Fitting a helical minibinder to the strands of a cupin

A protein surface that mixes greasy and charged side chains poses an awkward chemical problem. A binder has to cover the nonpolar groups while offering something to the charges that it pulls away from water. The site here is such a surface, made of strands and loops on a cupin domain-containing protein from Microbacteriaceae. The binder is an 83-residue minibinder that meets it with two helices.

The target sequence, which may be one domain of the full protein: MSTQPVIRKVLIDQLLPAPLPTTHVEIRRITMEPNTAAGAHAHNGPVFGSIERGAVIFRIADEPAAILRAGDIFYEPAGVVVSQFDATEDGAVFLGYFLLTEDQTSELRQIDAD

The starting binder: NVAGMSAGEKAVAAAEAKELLAIAKEVSKKVLKYTEEHLEYVEENGLEKDPKAREIDKQLGEVSKAVNRIINRARRRIAELEQ

The two are predicted to dock like this:
Amino acid sequence: MSTQPVIRKVLIDQLLPAPLPTTHVEIRRITMEPNTAAGAHAHNGPVFGSIERGAVIFRIADEPAAILRAGDIFYEPAGVVVSQFDATEDGAVFLGYFLLTEDQTSELRQIDAD
Amino acid sequence: NVAGMSAGEKAVAAAEAKELLAIAKEVSKKVLKYTEEHLEYVEENGLEKDPKAREIDKQLGEVSKAVNRIINRARRRIAELEQ
């Protein structure tokens, strides 16, 4: 038996709906206080994320929710509503990776419930 | 709509909106806890495709949306009144 010195595990292999002319990537560390709801929102570009600490309840549109915990990867498609992104009682810290086109800045649009 | 309100009227309205916000936040915390517990139960028992579990998930999402709408309205009202 041998132990491999480098182990690679695919956590996500996400097909994008179309080629994205990405010229830069912005990475943010985001901290959410316990029991904080981000509110329904959408981004102007695709977002990939990684939970570093705590947990969130994550829901895209009307799809079933999931609990995301430390080590979990998530994807928010450009222009699609994230209807729930709620830090649980332990709060949450996560990295967001924003893939951007030339001269684009990452924007978050809050969605009014009405 | 805050146009024409006295400072005293604004202060009373702001206090009322803050009370509503506090109540809605308390409800939101409970909904979040119930949602977490439900999802943990589903995960532990392999119920991701169970129709009853799917319906409960939908209902929790709808309640969460309603509570967040109340929170957002209260926050906007407070911001408007304290400008």

Every structure here is a model, and every effect on binding comes from a computed interface score rather than an experiment. Each mutant is made from the best design so far, the incumbent, and is compared with it.

The first mutant changes aspartate 57 to tyrosine in the binder's second helix, and is predicted to be severely damaging. Asp57 makes a salt bridge and a backbone hydrogen bond with the target's Arg59, rests against Pro64 and hydrogen bonds to the backbone of Ala65. With tyrosine, the model cannot place the binder with confidence, so there are no new contacts to read. A bulky, neutral ring is probably a poor substitute for a small carboxylate that serves both a charge and a backbone.

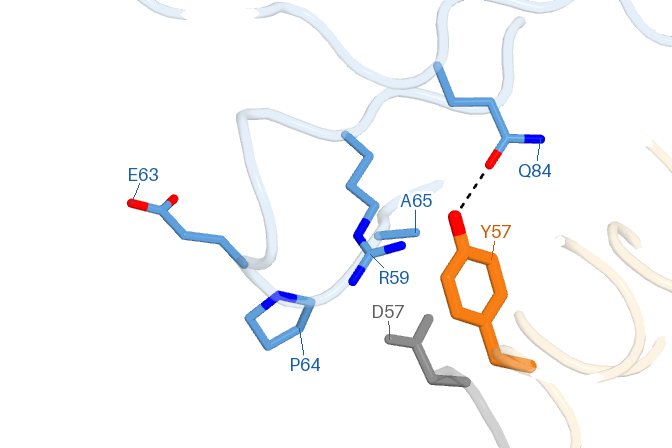
Aspartate 57 to tyrosine near the target's Arg59, Pro64 and Ala65, with the old side chain in gray, the new one in orange and target residues in blue. Here and below, any dashes link polar atoms that lie close in one sampled model; the text follows the consensus of the predictions, so the two can differ.

Lysine 65 to arginine, on the same helix, is predicted to be neutral. The lysine has no consistent contact with the target, and the arginine only grazes the target's Ser83. The charge is unchanged and little is touched, so the starting design remains the incumbent.

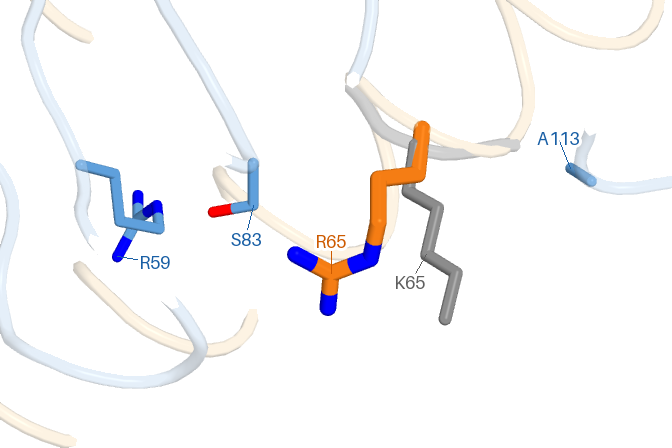
Lysine 65 to arginine, shown with the target's Arg59, Ser83 and Ala113.

In the first helix, leucine 39 to methionine makes predicted binding much weaker. Leu39 lies on a nonpolar patch formed by the target's Ile57, Ala65, Ala66 and Ile67. Methionine keeps the rest of the patch but loses Ile57, while the binder's Glu40 slips off Ile67 and its Arg69 leaves Ala113. Both side chains are hydrophobic, which suggests that leucine's branched shape matters.

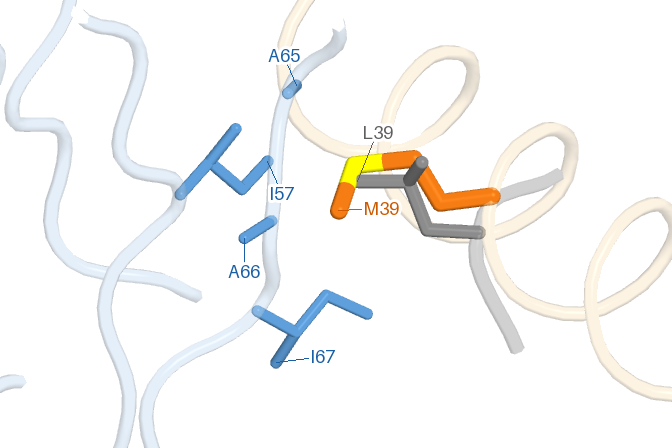
Leucine 39 to methionine beside the target's Ile57, Ala65, Ala66 and Ile67.

Leucine 39 to phenylalanine is inferior by the score. The ring touches only the target's Ala66 and Ile67. Contacts shift elsewhere too: the binder's Leu32 reaches Ile57 and its Glu36 pairs with the target's Arg69, but its Glu40 loses Ile67 and its Arg73 loses a salt bridge to Asp114. A flat ring may seat the helix less well than leucine does.

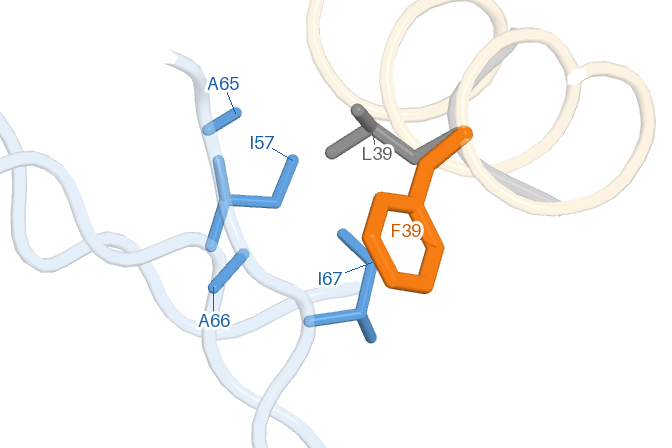
Leucine 39 to phenylalanine, with the target's Ile57 and Ala65 through Ile67.

About one turn back along the helix, glutamate 36 to asparagine is predicted to be tolerated, with no real gain. Glu36 leans on the target's Thr88, close to the like charge of Glu89. Asparagine keeps the Thr88 contact and removes that repulsion, but the salt bridges from the binder's Lys33 to Glu89 and Arg73 to Asp114 disappear. These effects may cancel, and the incumbent stays.

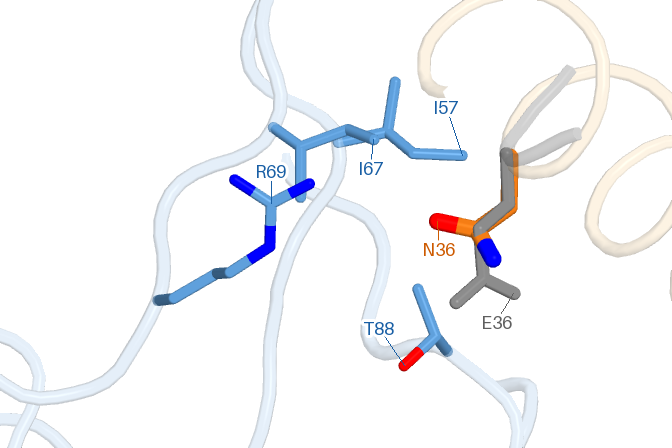
Glutamate 36 to asparagine among the target's Ile67, Arg69 and Thr88.

Changing leucine 39 to tyrosine is predicted to be highly deleterious. No reliable bound arrangement emerges to compare with leucine's hold on the nonpolar patch. Tyrosine brings both a ring and a hydroxyl that is costly to bury, though the model cannot say whether either is responsible.

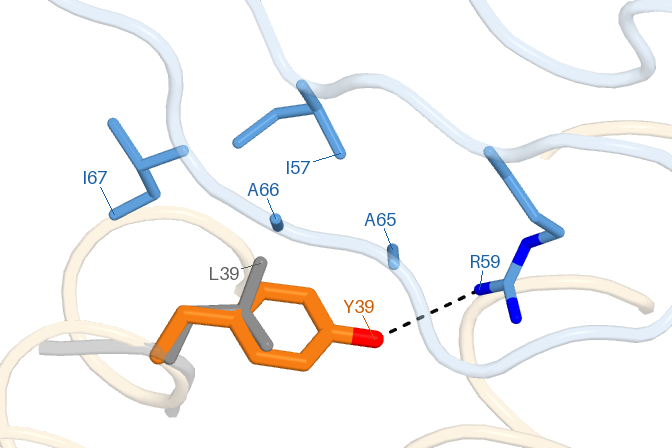
Leucine 39 to tyrosine, drawn with the target's Ile57, Arg59, Ala65, Ala66 and Ile67.

Glutamate 36 to lysine is predicted to be advantageous, and this mutant becomes the incumbent. Where glutamate faced the target's Glu89 with the same charge, lysine forms a salt bridge, and its long chain lies against Ile67, Thr88 and Glu89. The binder gives up the Lys33 and Arg73 salt bridges and the contact of Glu40 with Ile67. Since asparagine removed the repulsion without predicted benefit, the gain probably comes from adding an attraction and some packing.

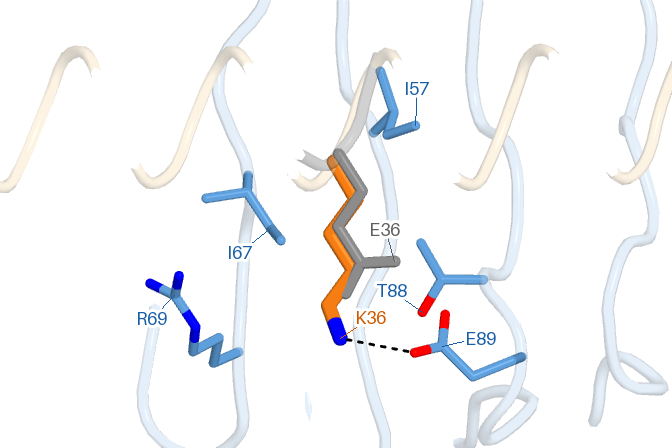
Glutamate 36 to lysine, with the target's Ile67, Thr88 and Glu89.

With Lys36 in place, leucine 39 to phenylalanine is far inferior by the score. The ring holds the target's Ala65 and Ile67 but lets go of Ile57 and Ala66. The binder's Ser64 gains a hydrogen bond to Asp86, while Lys36 no longer packs against Glu89. A poor fit at position 39 seems to disturb its neighbor on the helix.

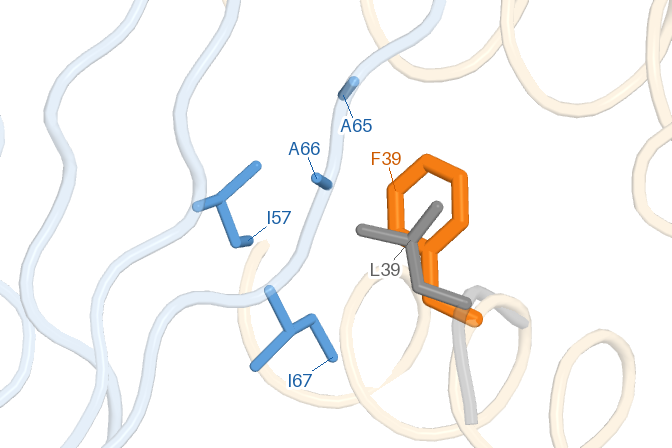
Leucine 39 to phenylalanine in the Lys36 design, next to the target's Ile57, Ala65, Ala66 and Ile67.

Predicted binding is much weaker when the same incumbent takes leucine 39 to tyrosine. This time the complex can be modelled, and tyrosine touches only the target's Ala65 and Ile67, with Lys36 again losing its packing on Glu89. The resemblance to phenylalanine points to shape more than to the hydroxyl.

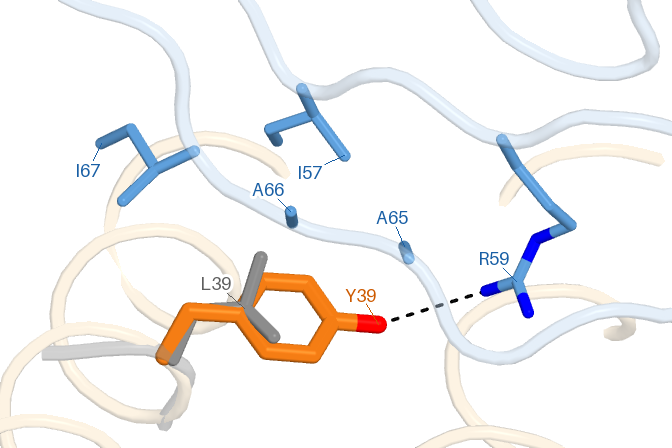
Leucine 39 to tyrosine in the Lys36 design, with the target's Ile57, Arg59 and Ala65 through Ile67.

On the binder's second helix, arginine 69 to glutamate is predicted to be neutral and is not kept. In the incumbent, this arginine touches Ala113 and Asp114 at the end of the target chain and hydrogen bonds to the Asp114 backbone. Glutamate makes no lasting contact, and Lys36 loses its packing on Glu89. Chain ends are often mobile, which may be why holding this one counts for little.

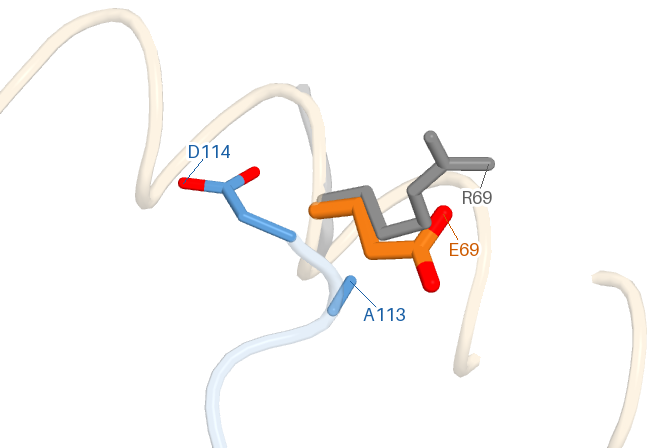
Arginine 69 to glutamate in the binder, near the target's Ala113 and Asp114.

Leucine 32 to isoleucine, in the first helix, is superior by the score and joins Lys36 in a new incumbent. Leu32 touches the target's Asn35 and Asp86 in the Lys36 design. Isoleucine keeps both and adds Ile57 and Thr88, while the binder's Ser64 gains packing against Gln84. The two side chains are isomers, so branching closer to the backbone appears to fill this space between strand residues better.

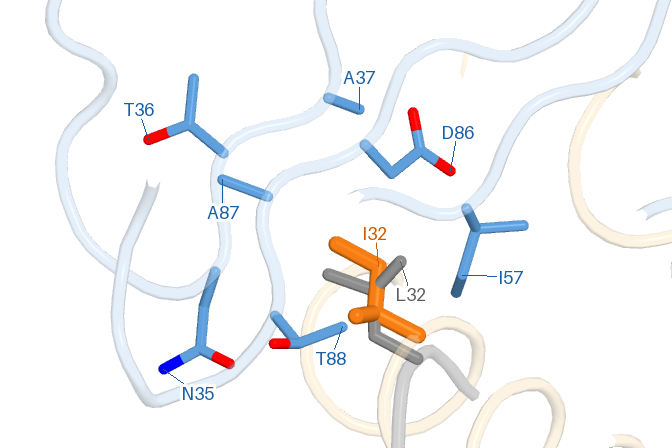
Leucine 32 to isoleucine among the target's Asn35, Ile57, Asp86 and Thr88.

Lysine 36 to arginine leaves predicted binding about where it was. Lysine packs against the target's Thr88 and Glu89 and pairs with the latter's charge. Arginine lies on Ile67 and Thr88, hydrogen bonds to Thr88 and takes Asp90 as its salt-bridge partner, but also approaches the positive charge of the target's Arg69. Either base can evidently find an acid in this loop, and lysine is retained.

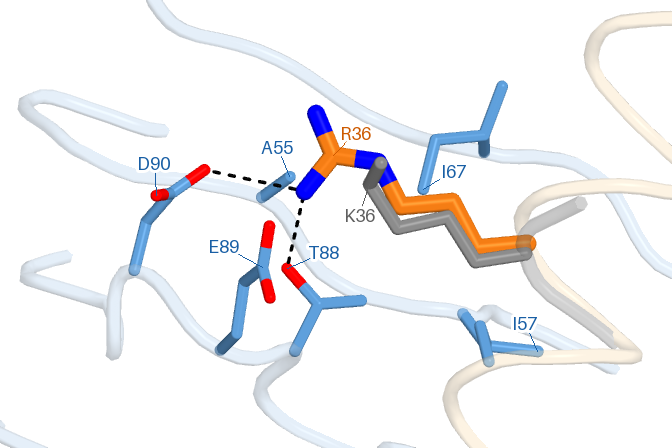
Lysine 36 to arginine, with the target's Ile67, Thr88, Glu89 and Asp90.

In the design carrying Ile32 and Lys36, leucine 39 to phenylalanine is predicted to be damaging. Here both side chains touch the target's Ala65, Ala66 and Ile67, so the local contacts do not explain the result. Farther off, the binder's Glu43 loses a salt bridge to the target's Arg69, Arg54 leaves Pro64, and Glu62 nears the target's Asp62, a like charge. The ring may be nudging the whole binder out of position.

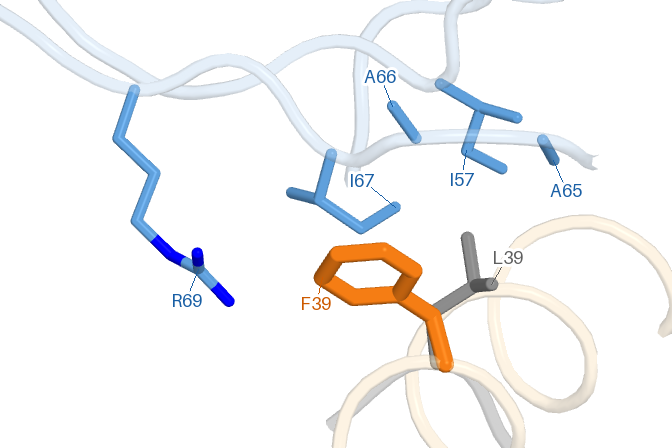
Leucine 39 to phenylalanine in the design with Ile32 and Lys36, beside the target's Ala65, Ala66, Ile67 and Arg69.

Leucine 39 to tryptophan gives weaker predicted binding. The large indole keeps the target's Ala66 and Ile67 and trades Ala65 for Arg69. The binder again loses the Glu43 salt bridge and the Arg54 contact with Pro64. More hydrophobic surface seems to be of little use when its shape does not match the patch.

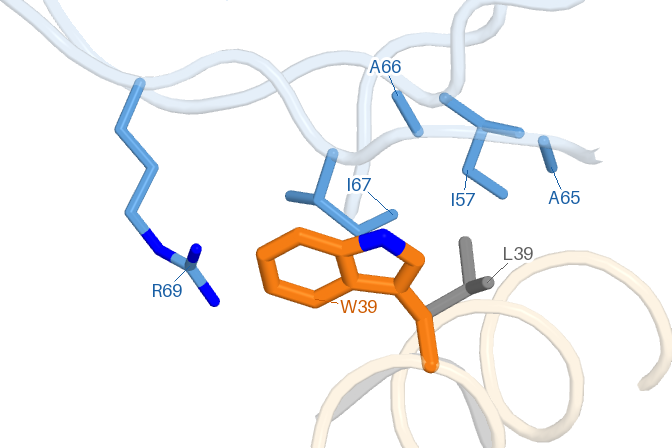
Leucine 39 to tryptophan, with the target's Ala65, Ala66, Ile67 and Arg69.

Lysine 29 to glutamine, earlier in the first helix, is predicted to be tolerated without improving on the incumbent. Both side chains rest against the target's Asn35. That partner is uncharged, so lysine's positive charge probably contributes little here.

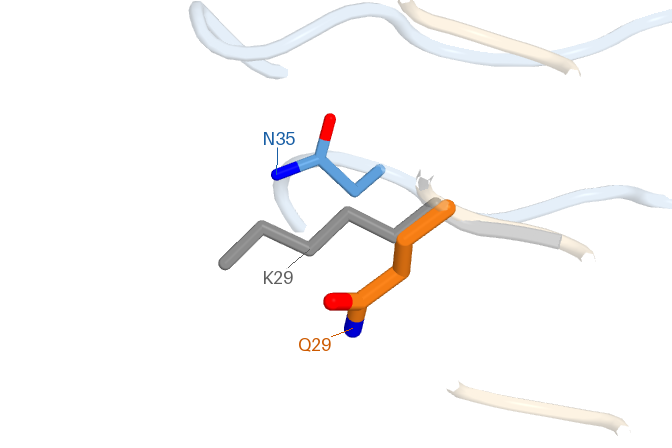
Lysine 29 to glutamine beside the target's Asn35.

Arginine 76 to leucine, on the second helix, is predicted to be neutral and is not adopted. Arginine forms a salt bridge with the target's Asp112, whereas leucine finds no steady partner, and the binder's Arg54 also comes off Pro64. An ion pair with the target's tail, presumably exposed to water, appears to be dispensable.

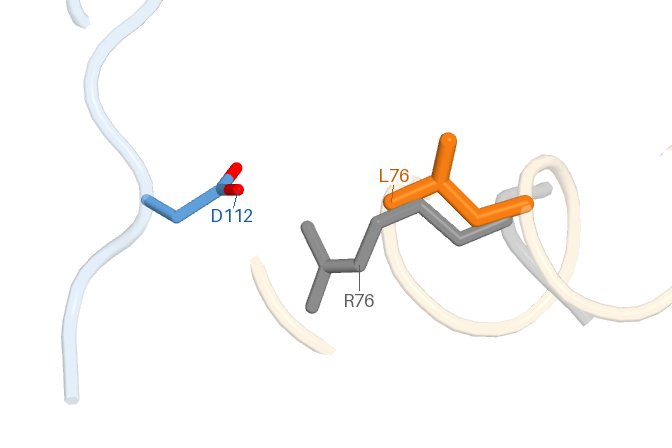
Arginine 76 to leucine near the target's Asp112.

The best design overall carries two mutations, glutamate 36 to lysine and leucine 32 to isoleucine. It is far superior to the start by the score, and its interface is modelled with confidence.

Its sequence: NVAGMSAGEKAVAAAEAKELLAIAKEVSKKVIKYTKEHLEYVEENGLEKDPKAREIDKQLGEVSKAVNRIINRARRRIAELEQ

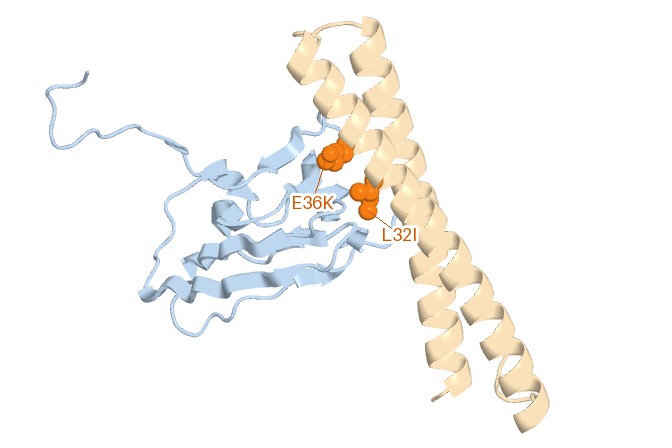
The final complex, with the target in pale blue, the binder in pale orange and the side chains that differ from the start as orange spheres.

Against this target, the predictions favor branched aliphatic side chains on the strands, flanked by matched charges. In the binder's first helix, they prefer isoleucine at 32, among the target's Asn35, Ile57, Asp86 and Thr88, and leucine at 39, on Ala65 through Ile67. Position 36 does best with a long, positive side chain, lysine or arginine, that reaches the acidic loop at Glu89 and Asp90. In the second helix, Asp57 is worth keeping for its hold on the target's Arg59 and the Ala65 backbone, although only tyrosine was tried in its place. The binder's Glu40 and Glu43 pair with the target's Arg69, and its Ser64 hydrogen bonds to Gln84, but these positions were not varied.

The predictions are largely indifferent to the substitutions tried at binder positions 29, 65, 69 and 76, so contacts with the target's tail look like a low priority. They argue against methionine or an aromatic ring at 39, tyrosine at 57, and leaving an acid at 36 where a base could meet the target's acidic loop.